The target is the SUKH-3 domain containing protein from Sphingobacteriales bacterium 46-32.

Target sequence: MTDKSMDKTDIINLLEDAGWYQGRSIDIEYIISELSMEGYVINNQKIKDLLKEYWNMNIEFKTPDGYLSNIRLNTEVAKDVDKISIDKISQAIHDNLLPVGTIHEDSALLLLSDSGKFYMITDNNVFKFRDNFFDTLKAIIYQDNITRFHFNKK

Starting minibinder sequence: SEDKFYEELSPEEREEIIKRAIEVSESKFKKAKEVQKAVSQIKFYEGYPQVAESSPEIKKRVNKRLSKQFLILLKGIKEYDKATGRPSN

This is the structural model for those sequences.
């Protein structure tokens, strides 16, 4: 789990600026209720622990290109998402997806899977970020190459 | 029309507008946040290859969004220059 392009300290500073602190643990009952009302279920304790520590934050950063951007971590976006579309993607990747935020001033929907992997969707294009939160933050900030899933007919 | 404004800009014009817009977005100008949001959205749509592999319908929609965002940038730059007495360039 070595981070070669960004120091853990740099990511920690961004998280602290967004409201994170050591020992942070929010009450996620509202998050669980919000997702459940839209038909999404969290059965993985690792996902719950991640939400307790890091959710309900807006992470602001400056990109290497010198412009300001953000990552919004919240689940209220689930109300604005077509669940049928999410279910099709979940079936295609064999993993259940949760809508958990947006990136780059709401340009794309951020998704988290039951297995802890991150994806984004914009205009029916699906991309996979990374297999964990820290590497996903790094990939978003540096706009690293990401894997596209092609769901259109061939 | 305004829907095609992005396509009518040269790459050099787009780059110059973005450079100016970043300057405005980092100022204390009252519209700095609006300009910042537009810059971030433009850079997202230009930076990801979803347009190249999207249907013609999606491509048109993205180009319309880009046109709208660039008009926001131009308006913000113009108002910033007026408020600060700063000449263009």
């Amino acid at each position: 789990m070595t981070d070669k392009s960004m120091d853990k300290t740099d990511i920690i500073n961004l998280l602290e600026d967004a409201g994170w602190y050591q020992g942070r643990s929010i009450d996620i009952e509202y998050i669980i209720s919000e997702l459940s009302m839209e038909g999404y279920v969290i059965n993985n304790q690792k996902i719950k622990d991640l939400l307790k520590e890091y959710w309900n934050m807006n992470i602001e950063f400056k990109t290497p290109d010198g412009y300001l951007s953000n990552i919004r971590l919240n689940t209220e976006v689930a109300k604005d998402v077509d669940k049928i579309s999410i279910d099709k993607i979940s079936q295609a990747i064999h993993d259940n997806l949760l809508p958990v935020g947006t990136i780059h001033e709401d340009s794309a929907l951020l998704l988290l899977s039951d297995s802890g992997k991150f994806y984004m969707i914009t205009d029916n294009n699906v991309f996979k970020f990374r297999d964990n939160f820290f590497d996903t933050l790094k990939a978003i900030i540096y706009q690293d190459n990401i894997t596209r899933f092609h769901f259109n007919k061939k | 029309s305004e829907d095609k404004f992005y396509e009518e800009l040269s790459p050099e014009e787009r780059e110059e507008i973005i450079k100016r817009a970043i300057e405005v977005s980092e100022s204390k100008f009252k519209k700095a946040k609006e300009v910042q949001k537009a810059v971030s959205q433009i850079k997202f749509y230009e930076g990801y290859p979803q347009v190249a592999e999207s249907s013609p319908e999606i491509k048109k929609r993205v180009n319309k969004r880009l046109s709208k965002q660039f008009l926001i940038l131009l308006k913000g730059i113009k108002e910033y220059d007026k408020a600060t007495g700063r000449p263009s360039n």

All structures here are computed rather than measured, so every effect on binding is a prediction.

## Trial 1: position 26

Q: What happens when binder Glu26, in helix 1, is mutated to Lys?

A: Binding is predicted to weaken greatly. Glu26 forms a salt bridge with target Lys62, whereas Lys26 only grazes target Gly66. Reversing the charge probably turns attraction into repulsion. Other contacts rearrange, and binder Ile22 leaves target Tyr67.

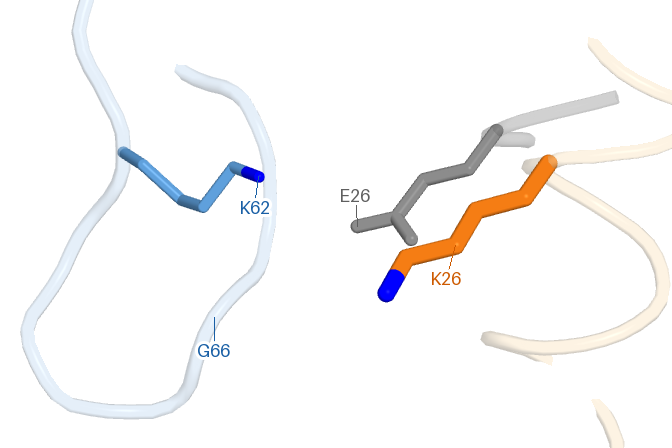
Glu26 to Lys near target Lys62 and Gly66, with the old side chain gray, the new one orange and target residues blue. Here and below, any dashes link polar atoms that lie close in one sampled model; only those that persist from model to model count as bonds in the text.

## Trial 2: position 49

Q: How does Pro49 to Tyr, in helix 3, fare?

A: It is predicted to be very damaging. The backbone of Pro49 hydrogen bonds to target Arg148, but the variant cannot be placed reliably. Proline's rigidity may help shape this stretch of the binder.

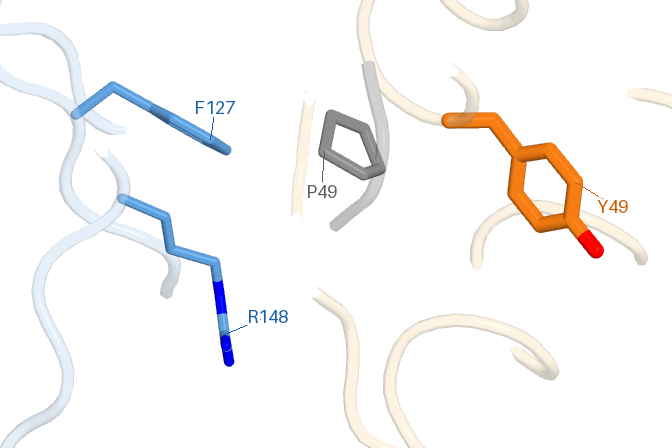
Pro49 to Tyr, with target Phe127 and Arg148.

## Trial 3: position 37

Q: What does Lys37 to Leu do in helix 2?

A: It is predicted to be tolerated, with no clear gain. Both side chains rest against target Glu105, suggesting that the positive charge is dispensable here. The starting design remains the running best.

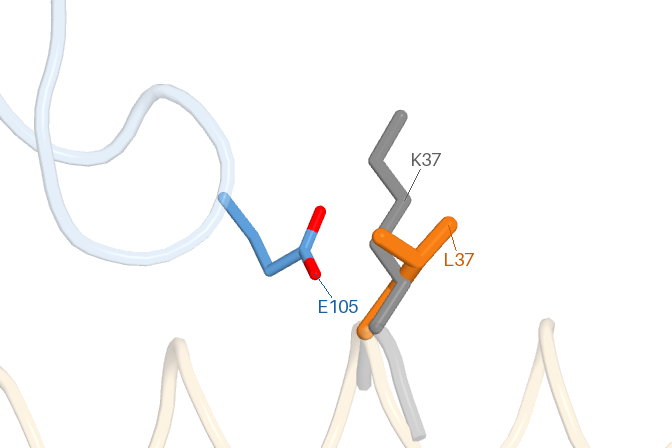
Lys37 to Leu beside target Glu105.

## Trial 4: position 40

Q: What follows from Ser40 to Leu, also in helix 2?

A: The result is a large predicted loss. Ser40 lies against target Tyr67 and Glu105 and hydrogen bonds to target Ser69. Leucine keeps the first two neighbors but cannot make that bond. The binder shifts, losing its salt bridges to target Lys62 and Glu60, which suggests a site suited to a small polar residue.

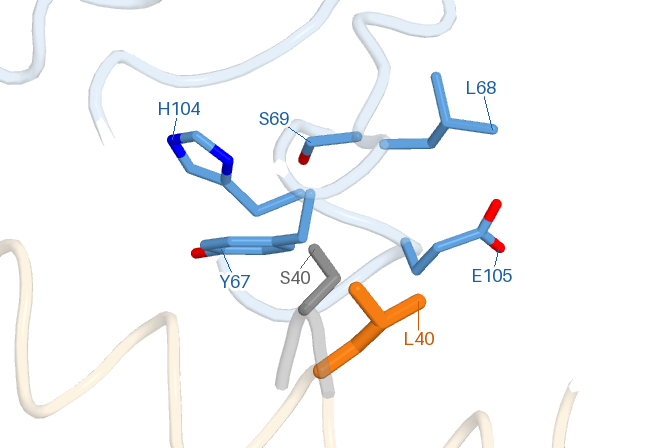
Ser40 to Leu among target Tyr67, Ser69 and Glu105.

## Trial 5: positions 48 and 50

Q: How do Tyr48 to Thr, in a loop, and Gln50 to Asn, in helix 3, perform together?

A: Predicted binding is essentially unchanged. Tyr48 has no stable target partner, and Thr48 only brushes target Met120 and Phe127. Asn50 keeps glutamine's contact with target Phe127 and adds Asn125. Neither mutation is kept.

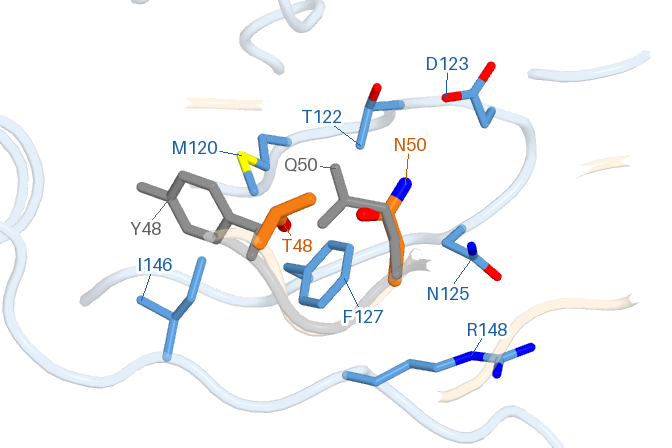
Tyr48 to Thr and Gln50 to Asn, with target Met120, Asn125 and Phe127.

## Trial 6: positions 44 and 48

Q: What about Phe44 to Met, in helix 2, with Tyr48 to Phe?

A: The pair underperforms badly in silico. Phe44 nestles among target His104, Ser107, Ala108, Met120 and Thr122, while the variant has no dependable bound position. Losing that ring is a plausible cause, but the two mutations cannot be separated.

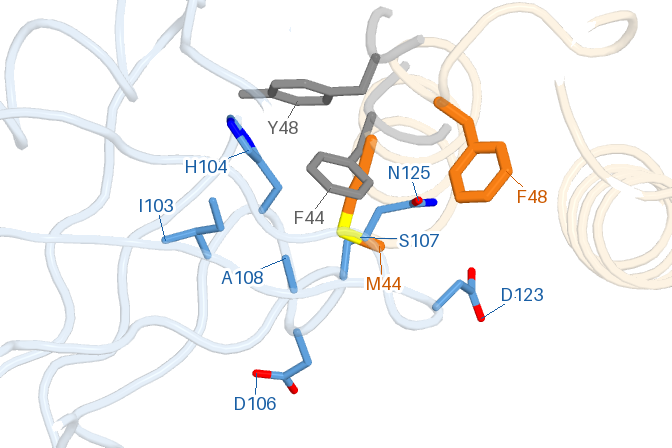
Phe44 to Met and Tyr48 to Phe, laid onto the earlier design's pose, with target His104, Ser107 and Ala108.

## Trial 7: position 50

Q: What is the effect of Gln50 to Glu?

A: It is predicted to strengthen binding and is carried into a new running best. Like glutamine, Glu50 leans on target Phe127. Nearby, binder Val51 now meets target Thr122 and Phe127, and binder Tyr48 reaches target Gln143. Closer seating of this region may explain the gain, though the contacts do not show why the charge helps.

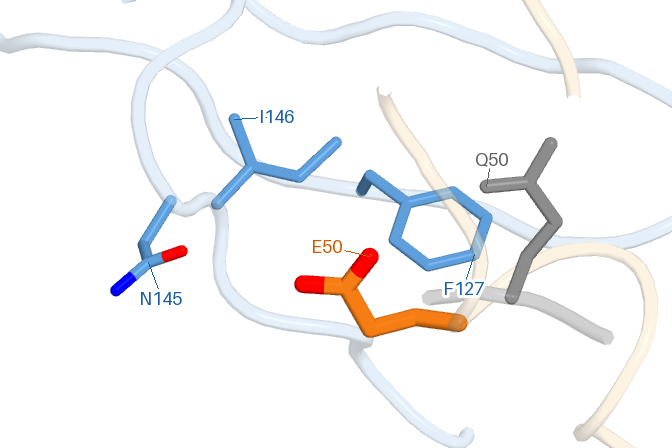
Gln50 to Glu near target Phe127 and Ile146, with the old binder laid onto the new pose.

## Trial 8: position 43

Q: How does the design respond to Lys43 to Leu in helix 2?

A: Predicted binding weakens sharply. Lys43 lies along target Tyr67, and with leucine the placement of the binder becomes uncertain. Lysine's long chain may suit the aromatic ring while its charge complements nearby target Asp65.

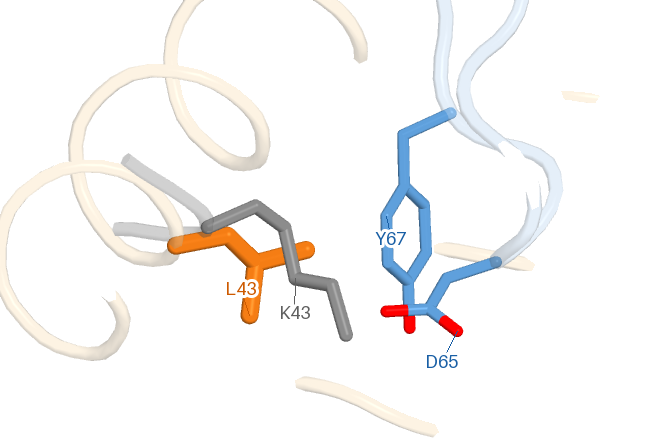
Lys43 to Leu, with target Asp65 and Tyr67.

## Trial 9: position 44

Q: What does Phe44 to Ile do on its own?

A: It brings a large predicted loss. Ile44 still touches target His104 and Ser107 but no longer reaches Ala108, Met120 or Thr122. Binder Ser40 and Gln41 also lose their hydrogen bonds to the target. The shorter, branched side chain apparently cannot fill the ring's space.

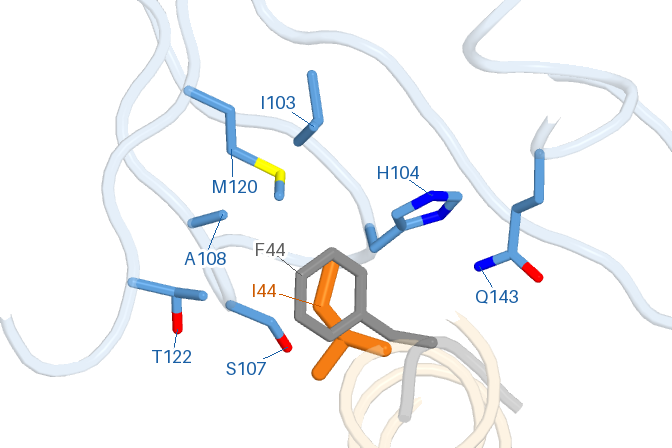
Phe44 to Ile among target His104, Ser107, Ala108, Met120 and Thr122.

## Trial 10: position 51

Q: How does Val51 to Phe, in helix 3, compare with the running best?

A: It underperforms in silico. Both residues contact target Thr122 and Phe127, so the contacts alone do not explain the loss. The ring may fit this spot less well than a compact, branched side chain.

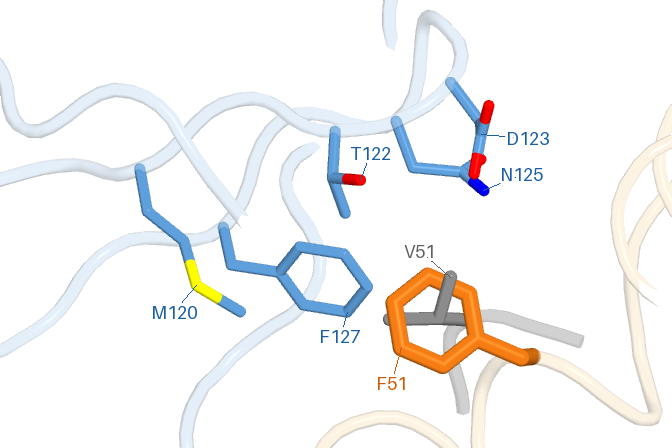
Val51 to Phe beside target Thr122 and Phe127.

## Trial 11: positions 47 and 51

Q: What comes of Gly47 to Leu, in helix 2, with Val51 to Ile?

A: The pair outperforms the running best in silico, and both mutations are carried forward. Glycine hardly reaches target Gln143, whereas Leu47 sits against it. Ile51 keeps target Thr122 and Phe127 and adds Asn125, while binder Tyr48 moves from target Gln143 to Phe127. Fuller nonpolar packing probably helps, though neither mutation can be credited alone.

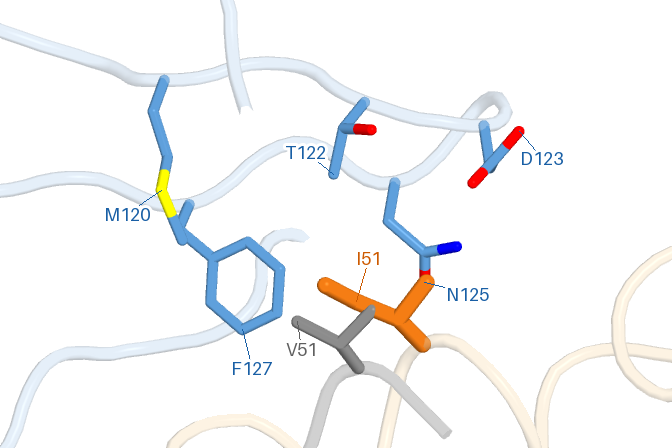
Val51 to Ile, with target Thr122, Asn125 and Phe127.

## Trial 12: positions 47 and 65

Q: What happens with Leu47 to Asn plus Arg65 to Trp, in helix 4?

A: Together they are predicted to weaken binding. Asn47 trades contact with target Gln143 for a hydrogen bond to target Tyr67. Trp65 forfeits arginine's salt bridge with target Asp123 and finds no lasting partner. Either change could account for the loss.

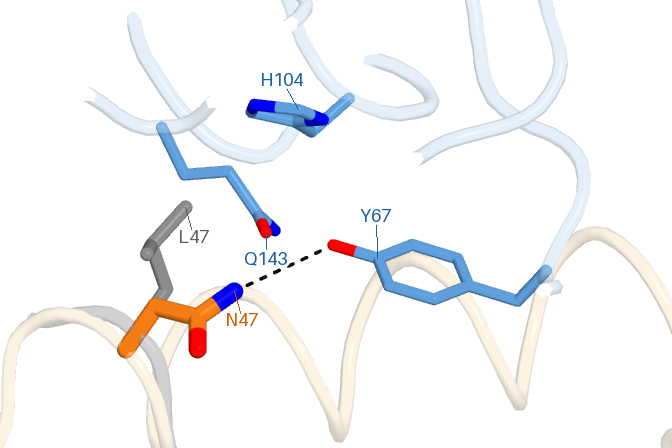
Leu47 to Asn, with target Tyr67 and Gln143.

## Trial 13: position 36

Q: How does Gln36 to Trp, in helix 2, turn out?

A: It is predicted to be strongly damaging. Gln36 rests on target Leu68. Trp36 keeps that contact, adds target Glu60, Ser69 and Glu105, and hydrogen bonds to the Leu68 backbone. These extra contacts do not explain the loss, although a bulky ring beside acidic groups might hinder their hydration.

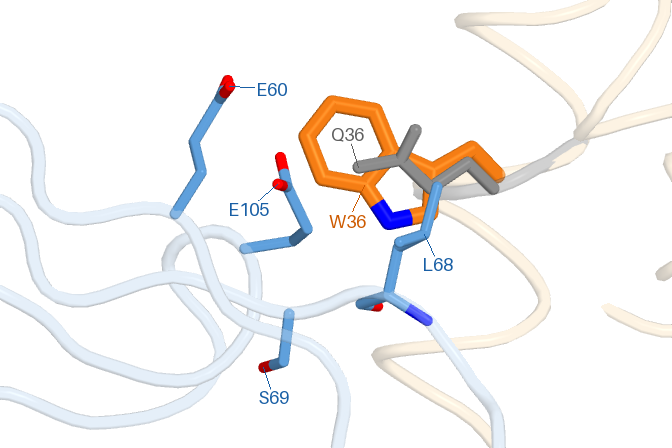
Gln36 to Trp among target Glu60, Leu68, Ser69 and Glu105.

## Trial 14: positions 37 and 51

Q: What results from Lys37 to Ser with Ile51 to Leu?

A: This is a predicted loss. Ser37 still meets target Glu105, and Leu51 retains target Thr122, Asn125 and Phe127, but binder Ile58 loses contact with target Asp123. Altered branching at position 51 might disturb the fit, though the shorter residue at 37 could also be responsible.

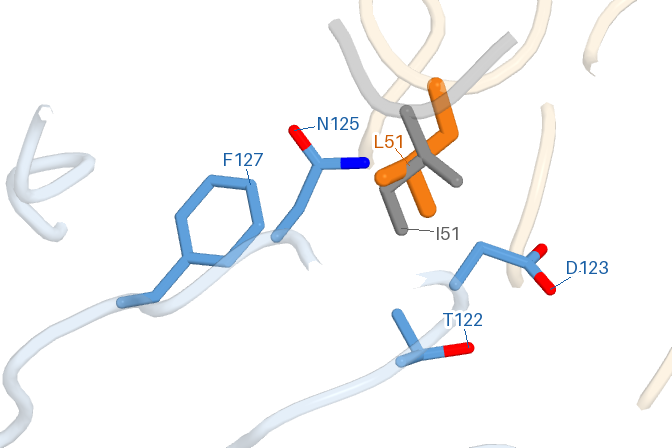
Ile51 to Leu, with target Thr122, Asp123, Asn125 and Phe127.

## Trial 15: positions 44 and 47

Q: How do Phe44 to Met and Leu47 to Phe fare together?

A: They are predicted to weaken binding substantially. Phe47 keeps the contact with target Gln143, but Met44 reaches only target His104 and Ser107. This resembles the pattern with Ile44 and points toward the missing ring, without excluding an effect from Phe47.

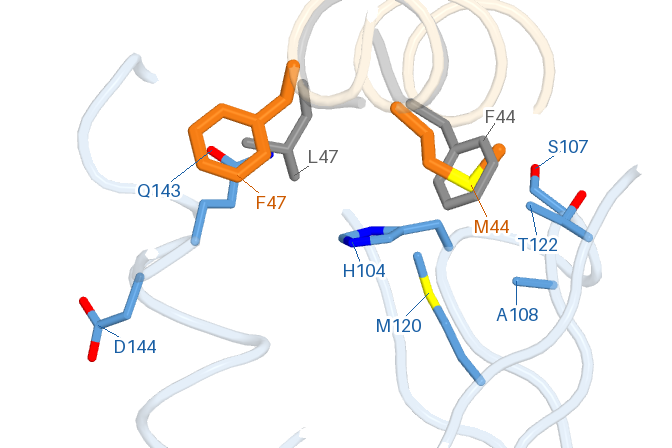
Phe44 to Met and Leu47 to Phe, with target His104, Ser107, Met120 and Gln143.

## What the predictions favor

The overall best design comes from trial 11 and carries Gly47 to Leu, Gln50 to Glu and Val51 to Ile. It far outperforms the starting design in silico, and its interface is modeled with confidence.

Final sequence: SEDKFYEELSPEEREEIIKRAIEVSESKFKKAKEVQKAVSQIKFYELYPEIAESSPEIKKRVNKRLSKQFLILLKGIKEYDKATGRPSN

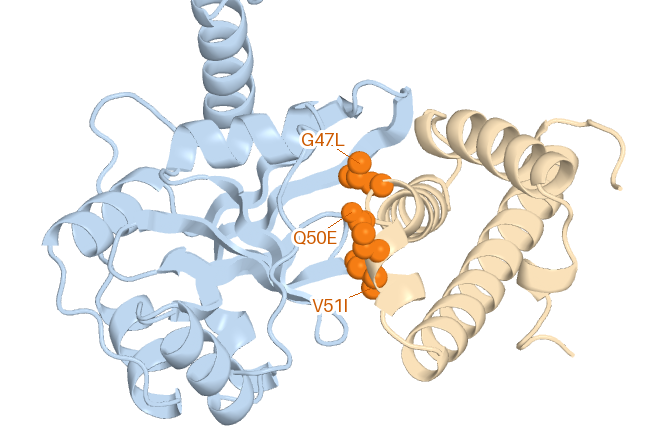
The final complex, with the target pale blue, the binder pale orange and side chains that differ from the start as orange spheres.

The predictions favor an aromatic anchor at binder position 44, where Phe spans the target patch from His104 to Thr122. Beside it, they favor the medium-sized nonpolar pair of binder Leu47, against target Gln143, and Ile51, against target Thr122, Asn125 and Phe127. Glu is preferred to Gln at binder position 50, which touches target Phe127 and Arg148 in the final model.

Around this center, the favored design pairs opposite charges: binder Glu26 with target Lys62, binder Lys33 with target Glu60, binder Lys43 with target Asp65, and binder Arg61 and Arg65 with target Asp123. Binder position 40 appears to need a small hydrogen-bonding side chain for target Ser69, while position 37 accepts Lys or Leu.

In the binder, the predictions argue against reversing the charge at 26, removing the ring at 44, putting Leu at 40 or 43, and introducing large aromatics at 36, 49 or 51. Added bulk is favored only where it appears to match the target's shape and chemistry.